# Refining a minibinder against a Gudongella flavodoxin family protein

Target, a flavodoxin family protein from Gudongella (possibly one domain of it): MKIGIVVHSFSGNTMSVAERLAQSLSEKGYEADILRLQVTGGENRNQRDIGKIALQLIPDMKGFDNLIVAGPVRGFQASPVIRKFFDEVNDIEGKNVAMFVTHAFPYSFFGGKSAIGQMERMCREKGAKVGFTGIIDWGSGKREKQIETLVKNITDLM

Starting minibinder, 63 residues: MSEEDEKRFAKLVANVALRAIKEAKEEGKSDKETIKIAKDVIKVMEKHKGKDIDPKKPYFSID

Folding the sequences together gives this model.
Amino acid sequence: MKIGIVVHSFSGNTMSVAERLAQSLSEKGYEADILRLQVTGGENRNQRDIGKIALQLIPDMKGFDNLIVAGPVRGFQASPVIRKFFDEVNDIEGKNVAMFVTHAFPYSFFGGKSAIGQMERMCREKGAKVGFTGIIDWGSGKREKQIETLVKNITDLM
Amino acid sequence: MSEEDEKRFAKLVANVALRAIKEAKEEGKSDKETIKIAKDVIKVMEKHKGKDIDPKKPYFSID
């Protein structure tokens, strides 16, 4: 089984969770590749218009049996880079997708819930199956426990 | 930060705090809980002062 972990990460928070997840999957004998999304011409943290975002490379998803998609919350929405990925991807129909977001606030309902819901909708609109959604409240004292639980739940799902 | 940037940040914090109050009430939080949530949200905003300011529609992210 080959697992693709599609990540948008600017400051490294989302990437650090993705790296822990990749390690957990590897320890269970899965082949897990981290596929970091990068923006042509460099990333603008204030860019909200996905029409002005160009991804350098969208990996061929045909080689992955399962996908994990993760990014930060921005402006109470899913990352514009993740939204651009879903807008352009055309080979994930029928795939099983797990997803998570990270955000600065300590309350999942405040920003996290709306962002993960947006990602789930866009993913399903591309014909994929969403088997897990998670929110990491980076501003919470419970952050480490949330990450541990998320990593275990996604790993066990595979 | 310039004086103009300080003003823009204050407006952003006010708008985010008002949104936090609205959403906390929609979640069924008490008045006391809502005030605590708003204070916690403001504290996060101030921790990130001068980092993610969009003069028109500021985005807030700890990626």

The site consisted mostly of target loops. Two binder helices met an aromatic stretch of the target comprising F105, Y107, F109 and F110, while the binder's C-terminal loop ran past target S11, R45, N46, R48, G75 and A104. All structures and binding effects here are computed estimates that only experiments could confirm.

Each mutant was made from, and compared with, the working design, meaning the highest-ranked sequence at that point. Replacements always refer to the binder.

## The C-terminal loop and the first helix

Y59W/I62M left predicted binding essentially unchanged. Both positions lie in the binder's C-terminal loop. Y59 had touched target N46, R48 and G75, and the larger tryptophan kept only the first two. The flexible methionine at 62 retained isoleucine's contact with target A104 and also reached F105. This exchange of contacts brought no net benefit, and the starting sequence remained the working design.

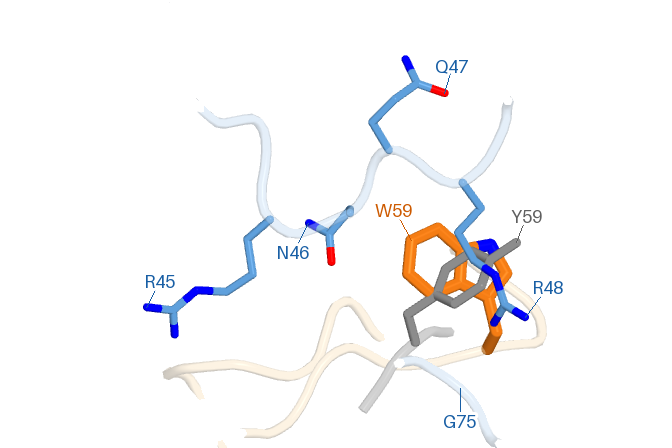
Y59W near target N46, R48 and G75, with the old binder laid onto the new pose; the old side chain is gray, the new one orange and the target's residues blue. Here and below, any dashes link polar atoms that lie close in one sampled model; some don't hold up in repeat predictions, and the text doesn't count them.

R19H/E27P/D54Y/I62A was predicted to weaken binding greatly, and the mutant could not be placed reliably on the target. In the first helix, R19 had lain against target F76 and F110, and E27 had touched F109 and formed a salt bridge with K113. In the loop, D54 had grazed target N46 and I62 had met A104. Proline removes the charge at 27 and tends to disrupt helices, making it a plausible suspect, though any of the four could have contributed.

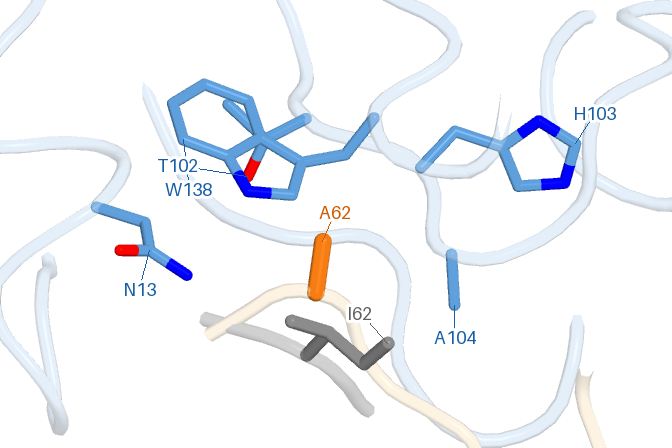
I62A, shown with target N13, H103, A104 and W138.

With A24G, the prediction came out about level. This first-helix alanine had rested its methyl group against target F109, which glycine only brushed. Elsewhere, binder D54 gained a hydrogen bond to target N46. The methyl group appeared dispensable, but removing it offered no advantage, so alanine stayed.

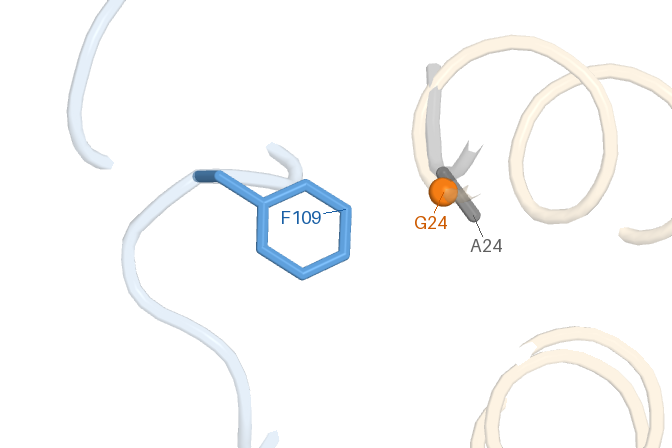
A24G beside target F109.

## Both helices and the adjoining loop

V44T/I62M also scored on a par with the working design. In the second helix, threonine kept valine's contacts with target A104 and F105, probably because the two side chains have nearly the same size and branching. M62 again reached F105, and binder D63 gained a hydrogen bond to target S11. The pair was tolerated but not adopted.

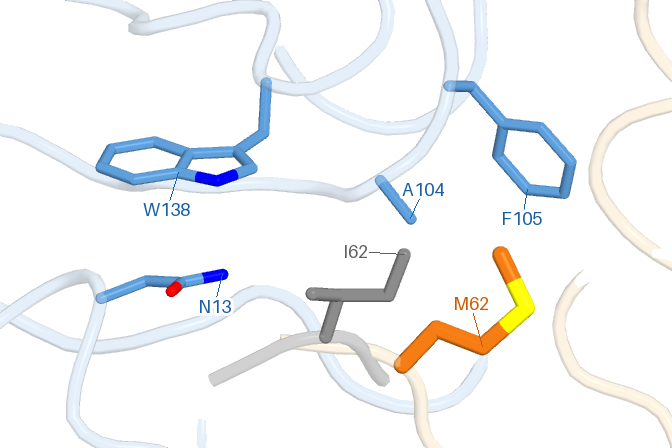
I62M among target N13, A104, F105 and W138.

R19I/E27D/D52K/D63H was a far poorer predicted binder, with no dependable bound arrangement. The first two replacements shortened helix side chains that had reached target F76, F110 and K113. D52K put a positive charge where the binder's loop had formed a salt bridge with target R45. D63H removed an acidic side chain from a residue that had hydrogen-bonded to the backbone of target S11 and touched P72. Charge repulsion may have mattered, but its share could not be separated.

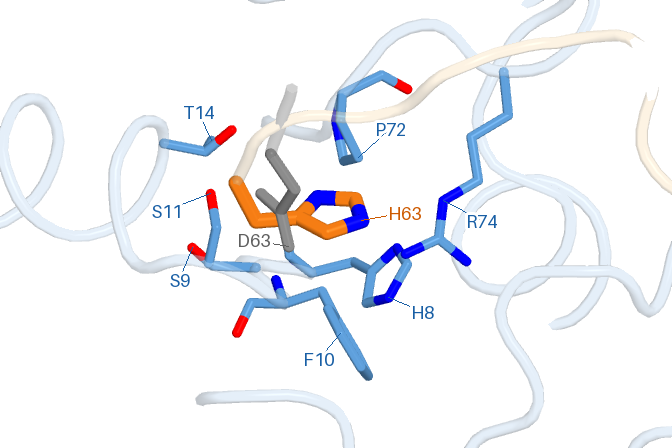
D63H near target F10, S11, P72 and R74, with the mutant laid onto the earlier design's pose.

V44L alone sharply weakened predicted binding and left the complex uncertain. Valine had fitted against target A104 and F105 from the second helix. Leucine is also hydrophobic, but it is longer and branches farther from the backbone. Since threonine had been tolerated, fit probably mattered more here than hydrophobicity.

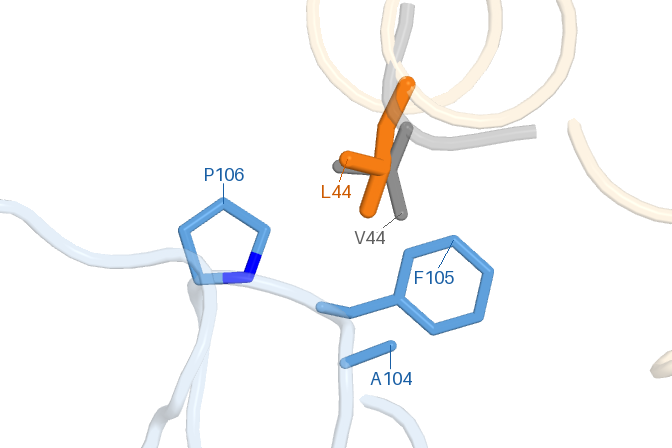
V44L beside target A104, F105 and P106.

A20R/D40E/V41M/Y59K came out far behind in the prediction, again without a trustworthy placement. A20 in the first helix had touched target F110. In the second, D40 had hydrogen-bonded to target Y107 and V41 had met F105 and F110. All three replacements lengthened side chains facing the aromatic stretch, so crowding is a reasonable guess. Y59K also brought a positive charge near target R48, offering another possible cause.

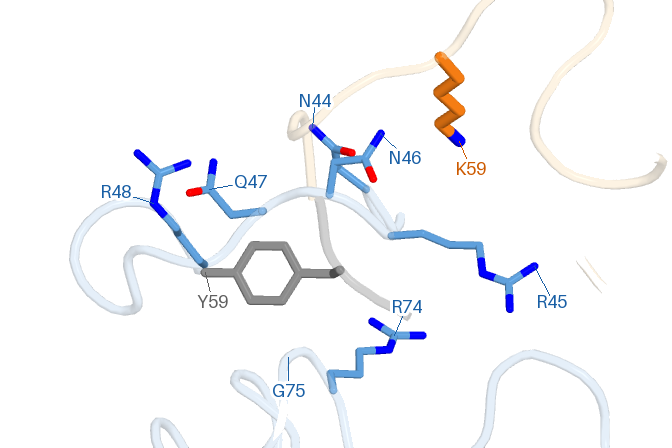
Y59K near target R45, N46, R48 and G75, with the mutant laid onto the earlier design's pose.

## The loop along target N46 and G75

P55V/F60P was predicted to strengthen binding and became the working design. Neither residue at binder position 55 made a persistent target contact. F60 had touched target F105, whereas P60 touched both F76 and F105 and formed a main-chain hydrogen bond with the backbone of G75. Binder I62 also reached F105 and D63 engaged S11 more fully, while Y59 lost N46.

Proline restricts backbone rotation, so moving it from 55 to 60 may have favored a loop shape suited to the target. The two replacements were not tested separately.

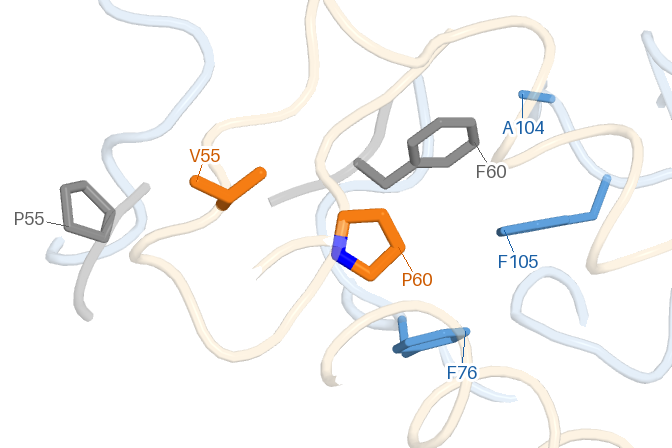
F60P and P55V, shown with target F76, A104 and F105.

Predicted binding grew stronger with K57Q, which was carried forward. The loop lysine had made only glancing contact with target N46. Glutamine settled against N46 and hydrogen-bonded to R48. A neutral amide can accept a hydrogen bond from arginine and avoids placing two positive charges together, which plausibly explains the gain.

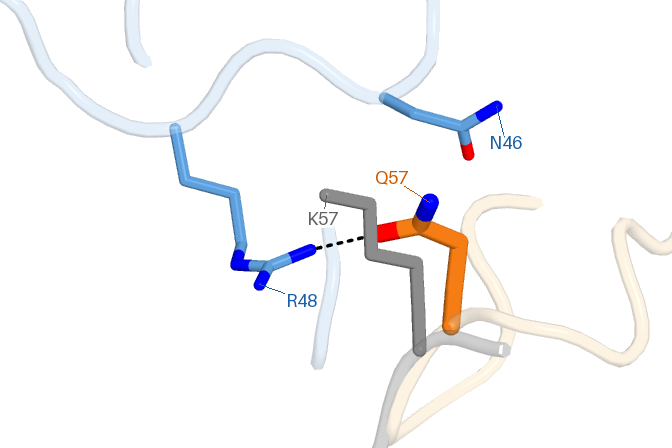
K57Q beside target N46 and R48.

## The helices around target Y107 and F109

A24I was far inferior by the score. Isoleucine still touched target F109, as alanine had, so the contacts alone did not explain the drop. Given that glycine had been tolerated, this first-helix position may have had too little room for a bulky, branched side chain.

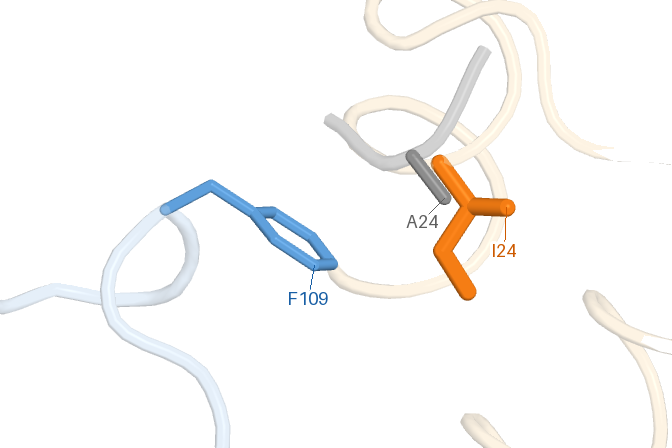
A24I against target F109.

I37G/V44I/Y59A/P60K gave much weaker predicted binding and no convincing complex. In the second helix, I37G removed a side chain that had met target Y107 and F109, while V44I added bulk beside A104 and F105. In the loop, Y59A removed the ring now lying against target G75 and F76, and P60K replaced the proline whose backbone had bonded to G75. With so much disturbed, no single replacement could be blamed.

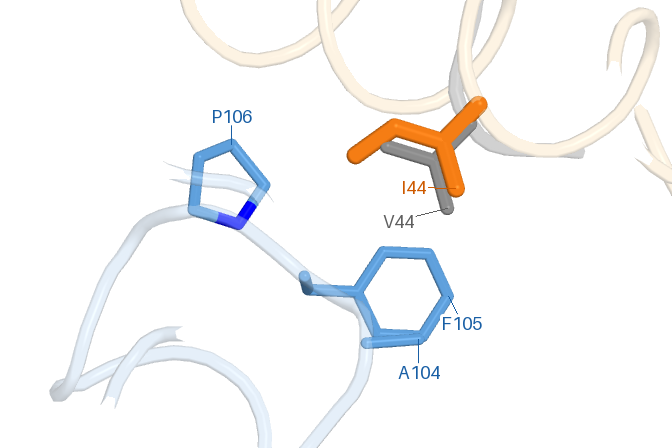
V44I near target A104, F105 and P106, with the mutant laid onto the earlier design's pose.

E27M/I37T/D54G/I62V fell well behind in the prediction. M27 kept target F109 but lost the salt bridge to K113, T37 kept Y107 but lost F109, and G54 gave up the hydrogen bond that D54 had been making to N46. Binder A24 lost F109 too, although K29 gained it.

Toward the C-terminus, V62 added contacts with target T102, H103 and W138 and a backbone hydrogen bond to N13, while binder S61 bonded to V73 and R74. These additions evidently did not offset the losses, a reminder that new contacts need not mean a better design.

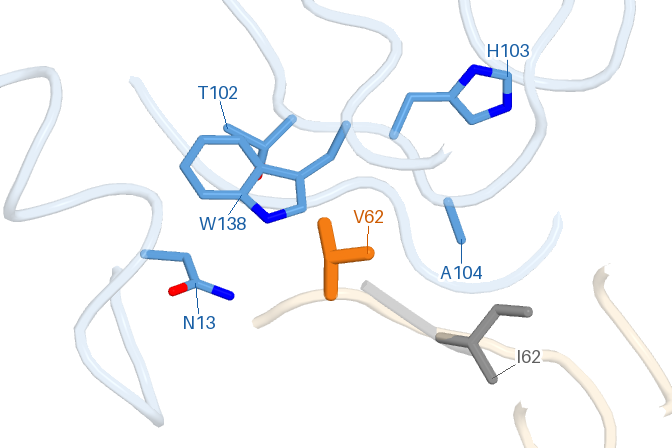
I62V among target N13, T102, H103, A104 and W138, with the old binder laid onto the new pose.

I37L was a poorer predicted binder, though the setback was less severe. Leucine touched the same target residues, Y107 and F109, leaving no lost contact to account for the result. The two side chains are isomers, so isoleucine's branching may simply have fitted this second-helix position better.

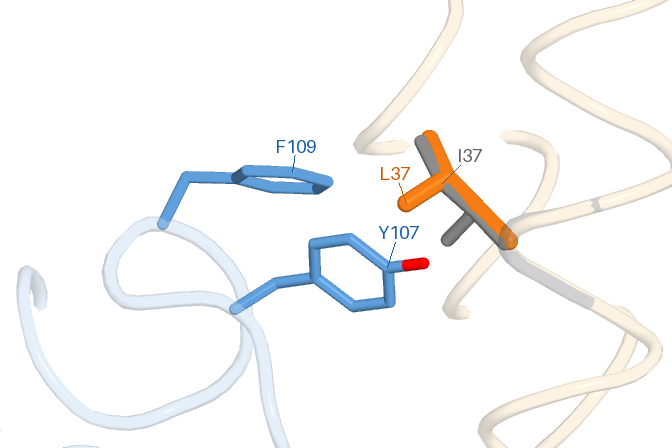
I37L against target Y107 and F109.

## Across the helices and the loop

A20V/V44T/Y59W/I62M was superior by the score and became the working design. In the first helix, V20 reached target F109 as well as the F110 that alanine had touched. T44 kept A104 and F105, W59 kept G75 and F76, and M62 added F105 to A104. Binder S61 gained contact with target R74 and a hydrogen bond to the backbone of G75, while P60 lost F76.

Three of these replacements had appeared in neutral pairs, which makes the extra hydrophobic bulk of A20V a tempting explanation. Those pairs preceded the loop changes, however, and A20V was never tested alone, so the credit belongs to the combination.

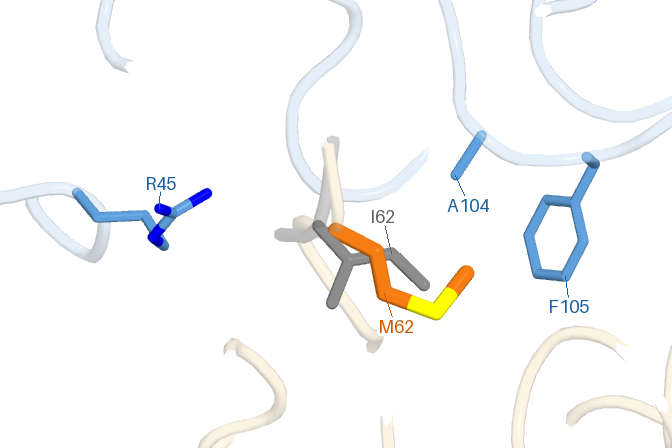
I62M with target R45, A104 and F105.

A24D was predicted to weaken binding severely, and its position on the target was unresolved. It put a carboxylate where the first-helix alanine had met target F109. Shielding a charge from water beside a phenyl ring is costly, and aspartate is also larger than alanine. Limited room would fit the glycine, isoleucine and aspartate results alike.

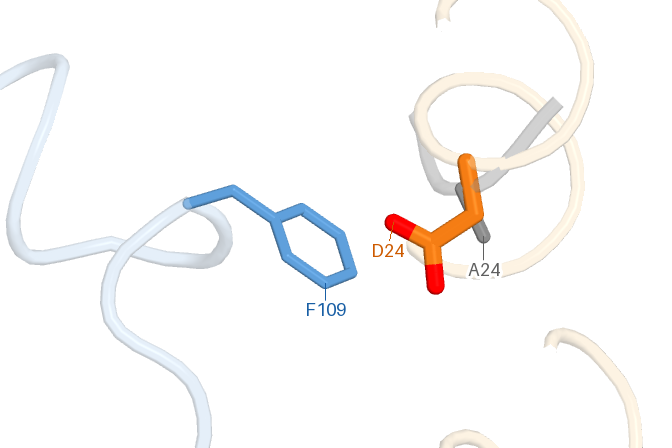
A24D beside target F109, with the mutant laid onto the earlier design's pose.

T44V/Q57K, which restored two starting residues, came out behind in the prediction. V44 kept target A104 and F105 and added P106, while K57 touched N46 just as glutamine had. Elsewhere, binder D54 lost its hydrogen bond to target N46, and S61 lost a backbone hydrogen bond to R45. Returning a positive charge to this loop may have unsettled it, consistent with the earlier K57Q result, but a contribution from position 44 could not be excluded.

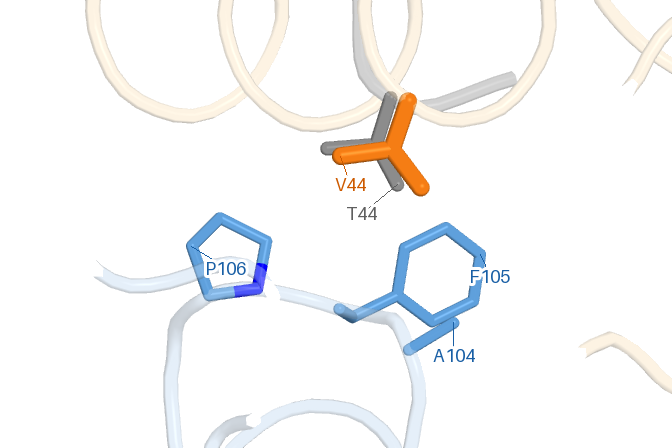
T44V beside target A104, F105 and P106.

## The resulting interface

The best design overall carried A20V/V44T/P55V/K57Q/Y59W/F60P/I62M. Its predicted binding was far stronger than that of the starting design, and its interface was modelled with confidence.

Final sequence: MSEEDEKRFAKLVANVALRVIKEAKEEGKSDKETIKIAKDVIKTMEKHKGKDIDVKQPWPSMD

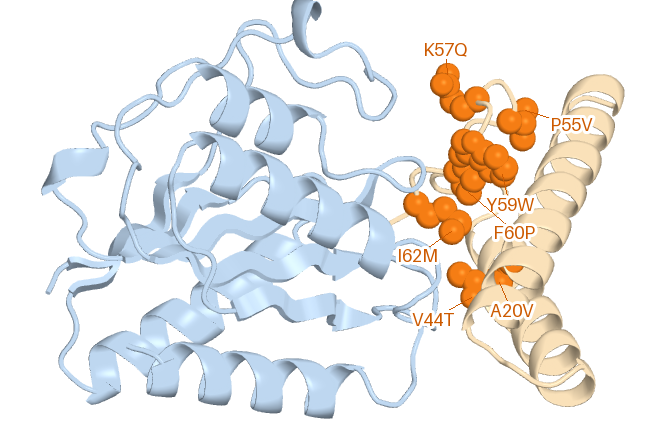
The whole final complex, with the target pale blue, the binder pale orange and the side chains that differ from the start as orange spheres.

Against the target's aromatic stretch, the predictions favored closely fitting, mostly nonpolar side chains: valine at binder 20, alanine or glycine at 24, isoleucine at 37, and valine or threonine at 44. Binder V16, R19, E23, V41 and M45 completed this surface, with E27 pairing with target K113 and D40 bonding to Y107, although these were not tested individually.

Along the target's arginine-rich side, the favored binder loop was acidic or neutral. D52 and D63 formed salt bridges with target R45, D63 also engaged S11, N13 and R74, and D54 and Q57 met N46. An aromatic residue at 59 and proline at 60, introduced with V55, lay along target G75, while M62 covered A104 and F105.

The clearest things to avoid, according to the predictions, were bulk or charge at binder 24, leucine at 37 or 44, and lysine at 57 near target R48.